# Nanobody mutations at the surface of a GGDEF domain-containing protein

Target, a GGDEF domain-containing protein from Pseudomonadota: MSQATIELCEKFLYTLEWLLAVTKRYTSQVHFGLVHINFSNPRLLGDTYGAQEATHKLDQILINLQAAFRKTDLVARDGVDFWVLVPFTPTDEILADKIREIIAIASQSSLEIVERDISIFSLPFCVPELNQDYTAAEFLAYLKKNHVRLASHKIVLPPVTS

Starting nanobody, numbered sequentially along its chain: EVQLVESGGGLVQPGGSLRLSCAASDYTISRYPMGWYRQAPGKGREFVAAISVLGKTEYADSVKGRFTISRDNSKNTVYLQMNSLRAEDTAVYYCAARKIMGDEPDYWGQGTQVTVSS

Predicted structure:
């Protein structure tokens, strides 16, 4: 990963860990969204473009996401996974509609050849899992593992074949 | 970095027409919903028209049927065609770019004066 990508990931994790602590103390006063976008077939990307060009295209997605999300939103990339932190979100339906549009536009040029699997999480959760002391990285791993149960919205953008 | 520069304002008689242009920095209209807003003396800034990245348009009720927003991707330029102008259309007109996630513009041009008077 580039130095800039590493710095964005560190900033994202630091901010998320802080927000998790804040929401634990002030549960009813702070709301935020987490969006997970997964490009579901990294083998196809590597086979189609080669590893270097596939990485370049994914870096371009990061740039396009940063342009589409607000200055108060944070975007990070980890391989074929993207995370967006969205403070003070719109309603889940409005957010889901905006996310669908953003990802469709951002992936138009060449990354439509793979499925994009999107999970939207509304936080804080009302369930006991929020009471554990997760690091930000542990929390994201937990969300990925449990996305079907924990996501408030699931969006799947199917591959576009030519 | 988003940069927006309006042009085409001026003095026009009621019933006349005027076309505003907004020159945007590279890739702006391929990434940002674009809009026109206006501010009359003593009033707040109000929405006039918008065009999405995919070309869908929206208009304030007060200008529907008279104003048309359009874009030319090859010139990275957004236009506002204003027909059947009225005295109440007198205002400074601003080009704006909005992030898709946001509800309000993030970037503004300097504005161009439109004056409708006989």
């Amino acid at each position: 990963m580039s130095q800039a990508t590493i710095e964005l990931c560190e900033k994202f994790l630091y901010t998320l860990e802080w927000l998790l602590a804040v929401t634990k103390r002030y549960t009813s006063q702070v709301h935020f969204g987490l969006v997970h976008i997964n490009f579901s077939n990294p083998r196809l990307l590597g086979d189609t473009y080669g590893a270097q060009e596939a990485t370049h295209k994914l870096d371009q997605i990061l740039i396009n996401l940063q342009a589409a999300f607000r200055k108060t939103d944070l975007v990070a990339r980890d391989g074929v996974d993207f995370w967006v932190l969205v403070p003070f979100t719109p309603t889940d339906e409005i957010l889901a509609d905006k996310i669908r549009e953003i990802i469709a536009i951002a992936s138009q040029s060449s990354l439509e050849i793979v499925e994009r699997d999107i999970s939207i999480f509304s936080l804080p959760f009302c369930v006991p899992e929020l009471n554990q002391d997760y690091t930000a990285a542990e929390f994201l791993a937990y969300l990925k593992k449990n996305h079907v149960r924990l996501a408030s919205h699931k969006i799947v953008l199917p591959p576009v074949t030519s | 970095e988003v940069q927006l520069v309006e042009s085409g304002g001026g003095l026009v008689q009621p019933g006349g027409s005027l076309r505003l242009s907004c020159a945007a920095s590279d890739y702006t209209i391929s990434r940002y919903p674009m809009g026109w807003y206006r501010q009359a003396p003593g009033k707040g800034r109000e929405f006039v028209a918008a065009i999405s990245v995919l070309g869908k348009t929206e208009y304030a009720d007060s200008v529907k049927g008279r104003f048309t927003i359009s874009r030319d991707n090859s010139k990275n330029t957004v236009y506002l065609q204003m027909n059947s102008l009225r005295a109440e259309d007198t205002a400074v007109y601003y080009c704006a770019a909005r992030k898709i996630m946001g509800d309000e513009p993030d970037y503004w041009g300097q504005g161009t004066q439109v004056t409708v008077s006989s």

All structures and outcomes here are computed predictions, not measurements.

## CDR1 and the target's helices

Is the R31I variant expected to keep, gain or lose binding to the target?

It is likely to gain binding, and becomes the parent for the next variant. Arginine rests against target A67, whereas isoleucine contacts target N64 and I105. A compact nonpolar side chain probably suits this helical surface better than a long, charged one.

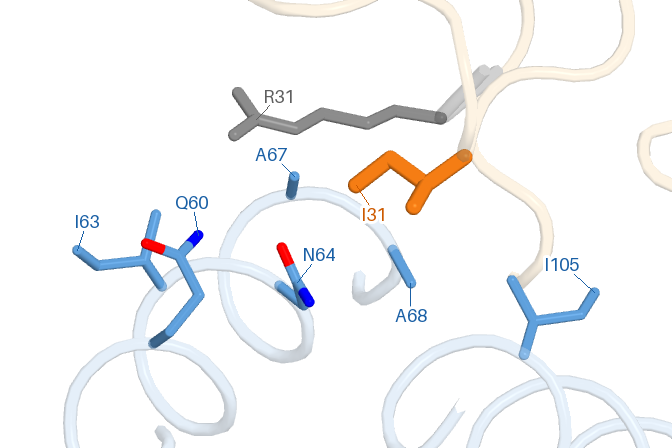
R31I near target N64, A67 and I105, with the old side chain gray, the new one orange and target residues blue. The close-ups each come from a single predicted structure, whose polar contacts are dashed; a bond that most other predictions lack is treated as absent in the text.

## CDR3 and its neighboring loops

How would binding shift if the binder took on Y32D, L54I and I100W?

It would likely weaken sharply, and no reliable bound structure emerges. The parent's I100, in CDR3, lies against target A68 and I102, where tryptophan may not fit, although the other mutations could also contribute.

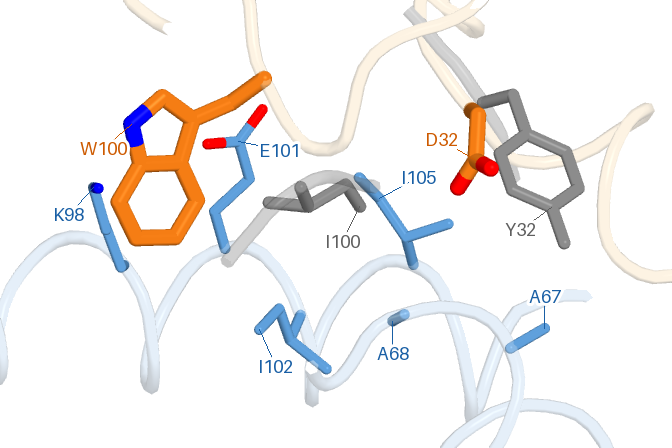
I100W and Y32D, overlaid on the parent's pose near target A67, A68 and I102.

What impact do T28S, I31R and I100V have on binding strength?

Predicted strength decreases. The restored arginine hydrogen-bonds to target N64 but gives up target I105, which fits the earlier preference for isoleucine. Binder V100 keeps the backbone hydrogen bond to target A68, while binder K99 loses its bonds to target Q66 and A67.

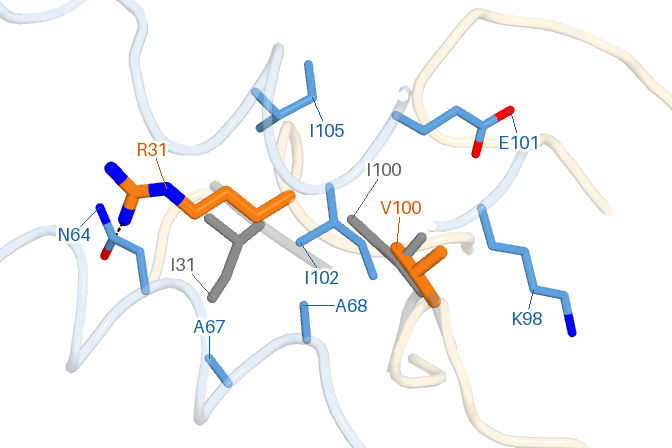
I100V and I31R beside target N64, A68, I102 and I105.

Would dropping the V53T, M101E, G102L variant mean missing a better binder?

No, predicted binding declines steeply, with no dependable placement on the target. The parent's M101 nestles among target F69, R70, L95 and K98. Burying a charged glutamate there is plausibly costly, though that mutation is not tested alone.

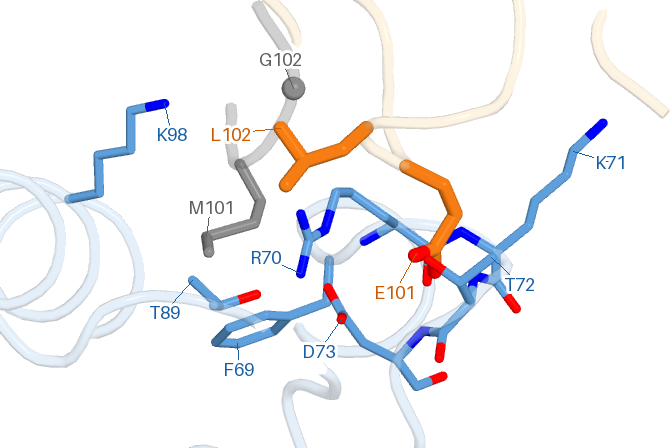
M101E and G102L, overlaid on the parent's pose near target F69, R70 and K98.

Should the S30K, I100V variant keep, gain or lose binding?

It is likely to lose binding. The new lysine only grazes target I105, and valine retains isoleucine's contacts with target A68 and I102. Binder I31 leaves target N64, but these small changes do not clearly explain the loss.

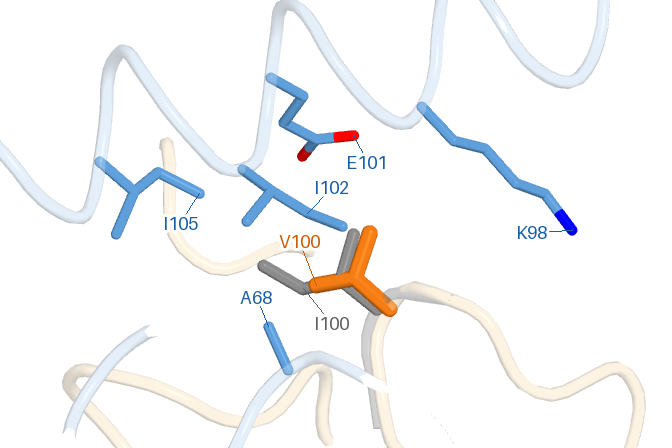
I100V beside target A68, K98 and I102.

How would binding shift with K99D, I100L and M101S?

It would probably weaken greatly, and the binder's position becomes uncertain. The parent's K99 hydrogen-bonds to the backbone of target Q66, A67 and F69. Aspartate cannot donate such bonds, and serine lacks methionine's nonpolar reach, so both may contribute.

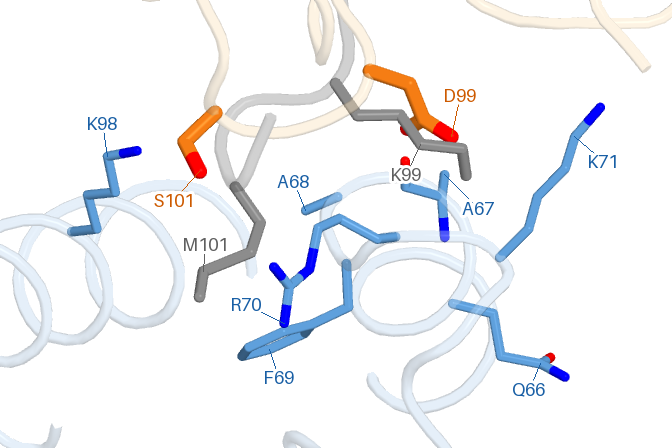
M101S and K99D, overlaid on the parent's pose near target Q66, A67, F69 and R70.

What do K99R and I100V do to binding strength?

Predicted strength increases, making this the new parent. Arginine keeps the hydrogen bonds to the backbone of target Q66, A67 and F69, and valine touches target K98 as well as A68 and I102. The gain comes despite a lost salt bridge between binder D103 and target K98. Arginine's broad donor group may suit the backbone carbonyls, but neither mutation can take sole credit.

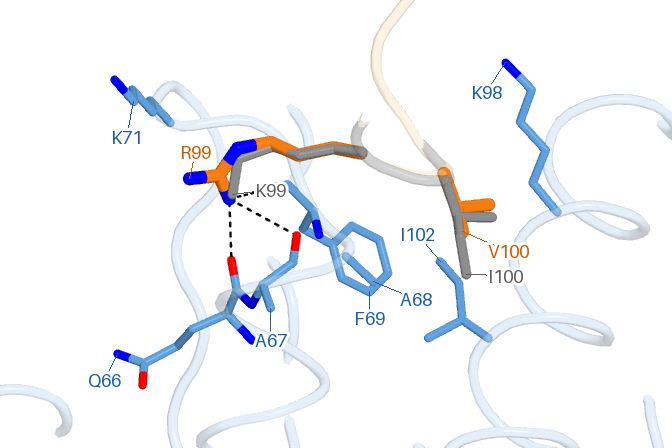
K99R and I100V beside target Q66, A67, F69, K98 and I102.

## The surface around target I105

Would leaving out the S30K, V53I, L54I variant mean missing a better binder?

Yes, it is predicted to bind better and becomes the parent. Binder K30 now lies against target I105 and hydrogen-bonds to its backbone. In CDR2, I53 adds target E101 to its I105 contact, while I54 touches both, as leucine does. Fuller enclosure of I105 may explain the gain. S30K also appears in an earlier, weaker variant, so its value may depend on its neighbors.

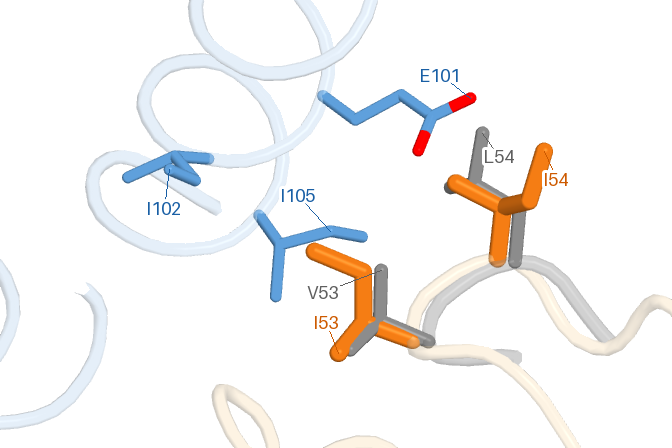
V53I and L54I beside target E101, I102 and I105.

Is the I31W variant expected to keep, gain or lose binding?

It is likely to lose a great deal. Tryptophan retains target I105 and A106 but trades I102 for N64, and binder K30 loses its hold on target I105. The large ring probably disturbs the fit of CDR1.

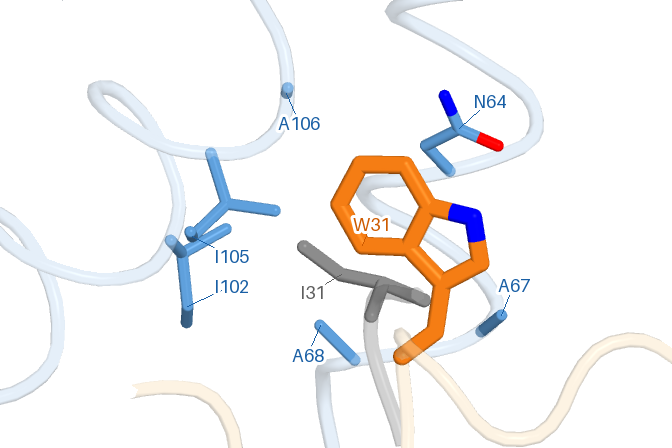
I31W among target N64, I102, I105 and A106.

## Contacts across the CDR loops

How would binding shift if the binder took on K30W, I54F and R99W?

It would likely weaken severely, with no trustworthy bound arrangement. The parent's K30 and R99 both hydrogen-bond to the target's backbone. Rigid rings probably reproduce those bonds poorly and may crowd the interface, though the three effects cannot be separated.

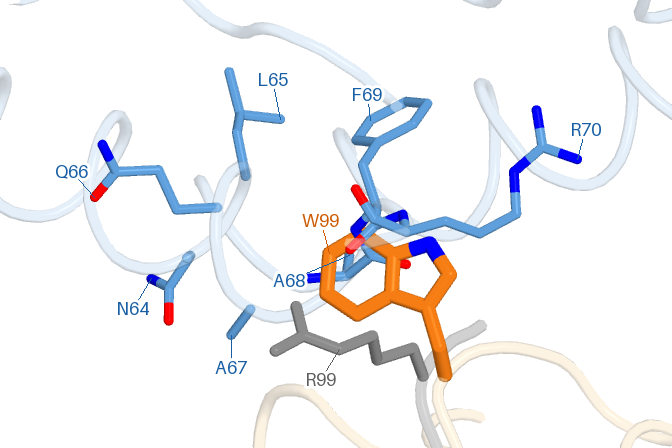
R99W, overlaid on the parent's pose near target Q66, A67 and F69.

What impact do T28I, Y32D and I53V have on binding strength?

Predicted strength falls sharply, and the complex cannot be modelled with confidence. Aspartate replaces a ring that rests on target A67, and valine shortens a side chain touching target E101 and I105. Both Y32D variants fare badly, suggesting that negative charge is unwelcome here, but each carries other mutations.

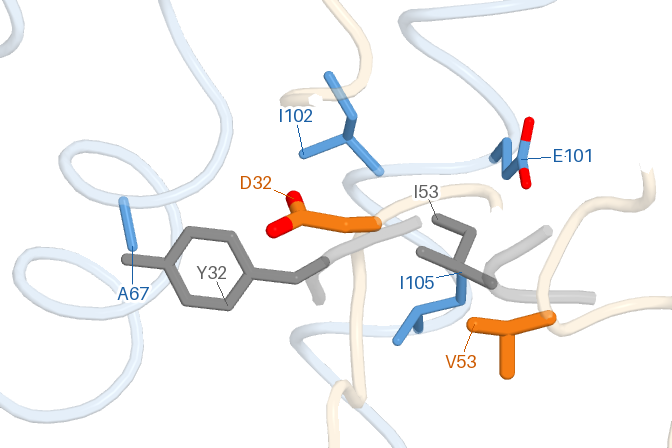
I53V and Y32D near target A67, E101 and I105.

Would dropping the Y32L, I53V, G102L variant mean missing a better binder?

No, expected binding declines greatly. Binder L32 only brushes target A67, and V53 keeps target E101 but loses I105. Binder L102 gains contact with target R70, apparently without making up for the looser packing elsewhere.

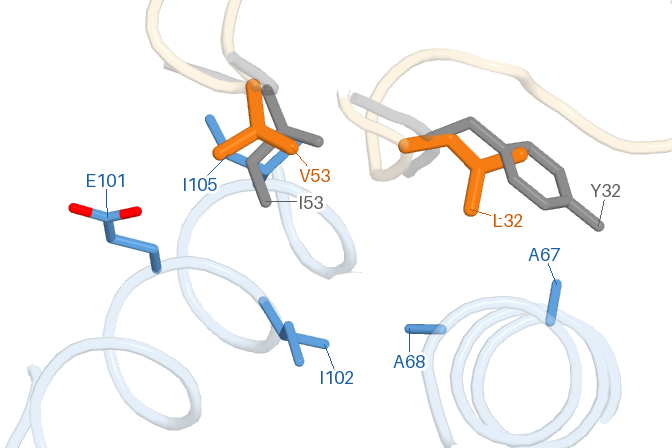
I53V and Y32L beside target A67, E101 and I105.

Should the Y32H, V100I variant keep, gain or lose binding?

It is likely to suffer a large loss. Histidine adds a hydrogen bond to the backbone of target A67, but isoleucine lacks valine's packing against target A68 and K98. Binder I54 also loses target E101 and I105, and binder K30 its hydrogen bond, suggesting a shift that spreads across the loops.

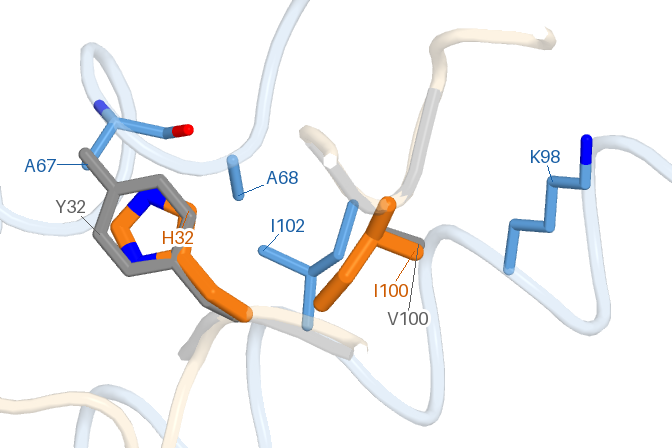
V100I and Y32H beside target A67, A68, K98 and I102.

## CDR1 between target A67 and I105

How would binding shift with I31A?

It would likely weaken greatly. Isoleucine spans target I102, I105 and A106, whereas alanine scarcely reaches I105, and binder K30 loses its hydrogen bond. Together with I31W, this suggests that the site needs a nonpolar side chain of intermediate size.

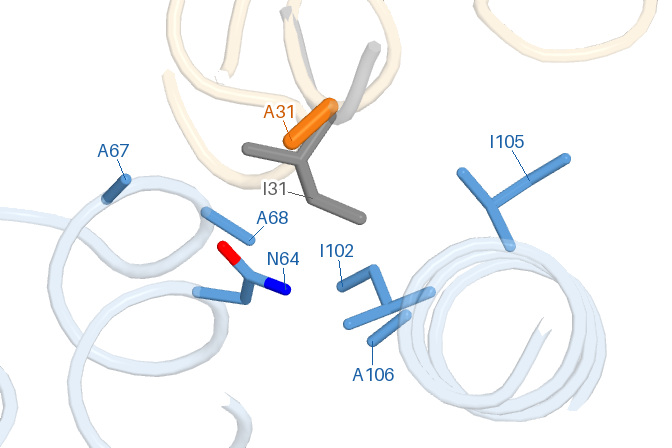
I31A among target I102, I105 and A106.

What do K30V, Y32H and G102N do to binding strength?

Predicted strength is about the same, so the parent stays. Valine gives up lysine's hydrogen bond to target I105, while histidine and asparagine only skim target A67 and R70, respectively. The contacts do not explain this tolerance, but Y32H evidently does not always bring a large predicted loss.

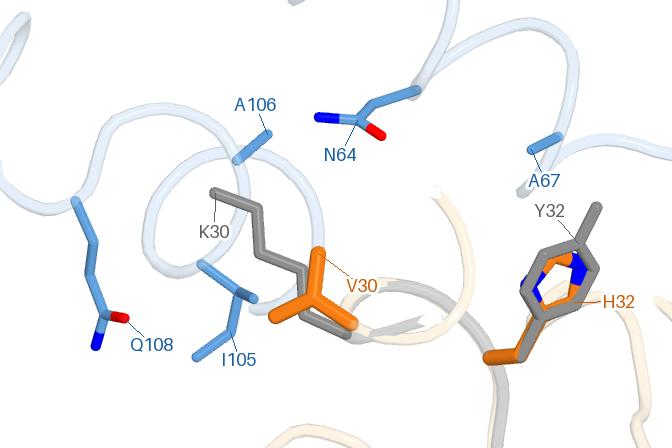
K30V and Y32H near target A67, I105 and A106.

## The whole interface

The best design carries S30K, R31I, V53I, L54I, K99R and I100V, and is predicted to bind far better than the starting nanobody, with a confidently modelled interface.

Its sequence: EVQLVESGGGLVQPGGSLRLSCAASDYTIKIYPMGWYRQAPGKGREFVAAISIIGKTEYADSVKGRFTISRDNSKNTVYLQMNSLRAEDTAVYYCAARRVMGDEPDYWGQGTQVTVSS

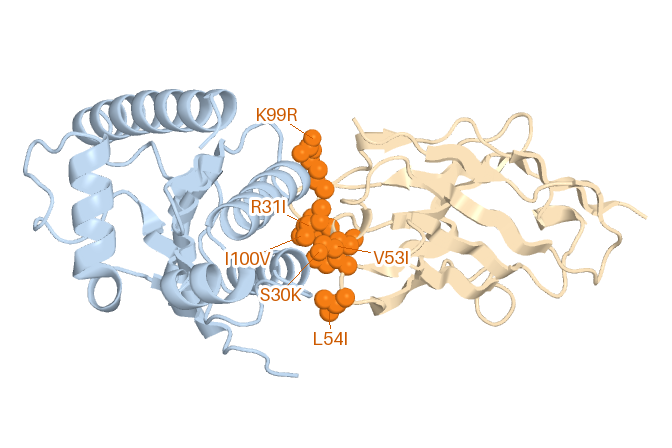
The final complex, with the target pale blue, the binder pale orange and side chains that differ from the start as orange spheres.

The predictions favor a CDR3 that grips the target's backbone from Q66 to F69. Binder position 99 suits a long, positive hydrogen-bond donor, with R99 plus V100 the best pairing tried. Binder V100 and M101 bond backbone to backbone with target A68, while the flexible, nonpolar methionine settles among target F69, R70, L95 and K98.

They also favor medium-sized aliphatic side chains around target I105: isoleucine at binder position 31, where the evidence is most direct, and at 53 and 54. Binder K30 and Y32 add contacts but appear replaceable in some combinations.

Avoid alanine, tryptophan or arginine at binder position 31. Less certainly, because these mutations come in groups, the predictions disfavor acidic residues at binder positions 32, 99 and 101, and tryptophan at 99 or 100.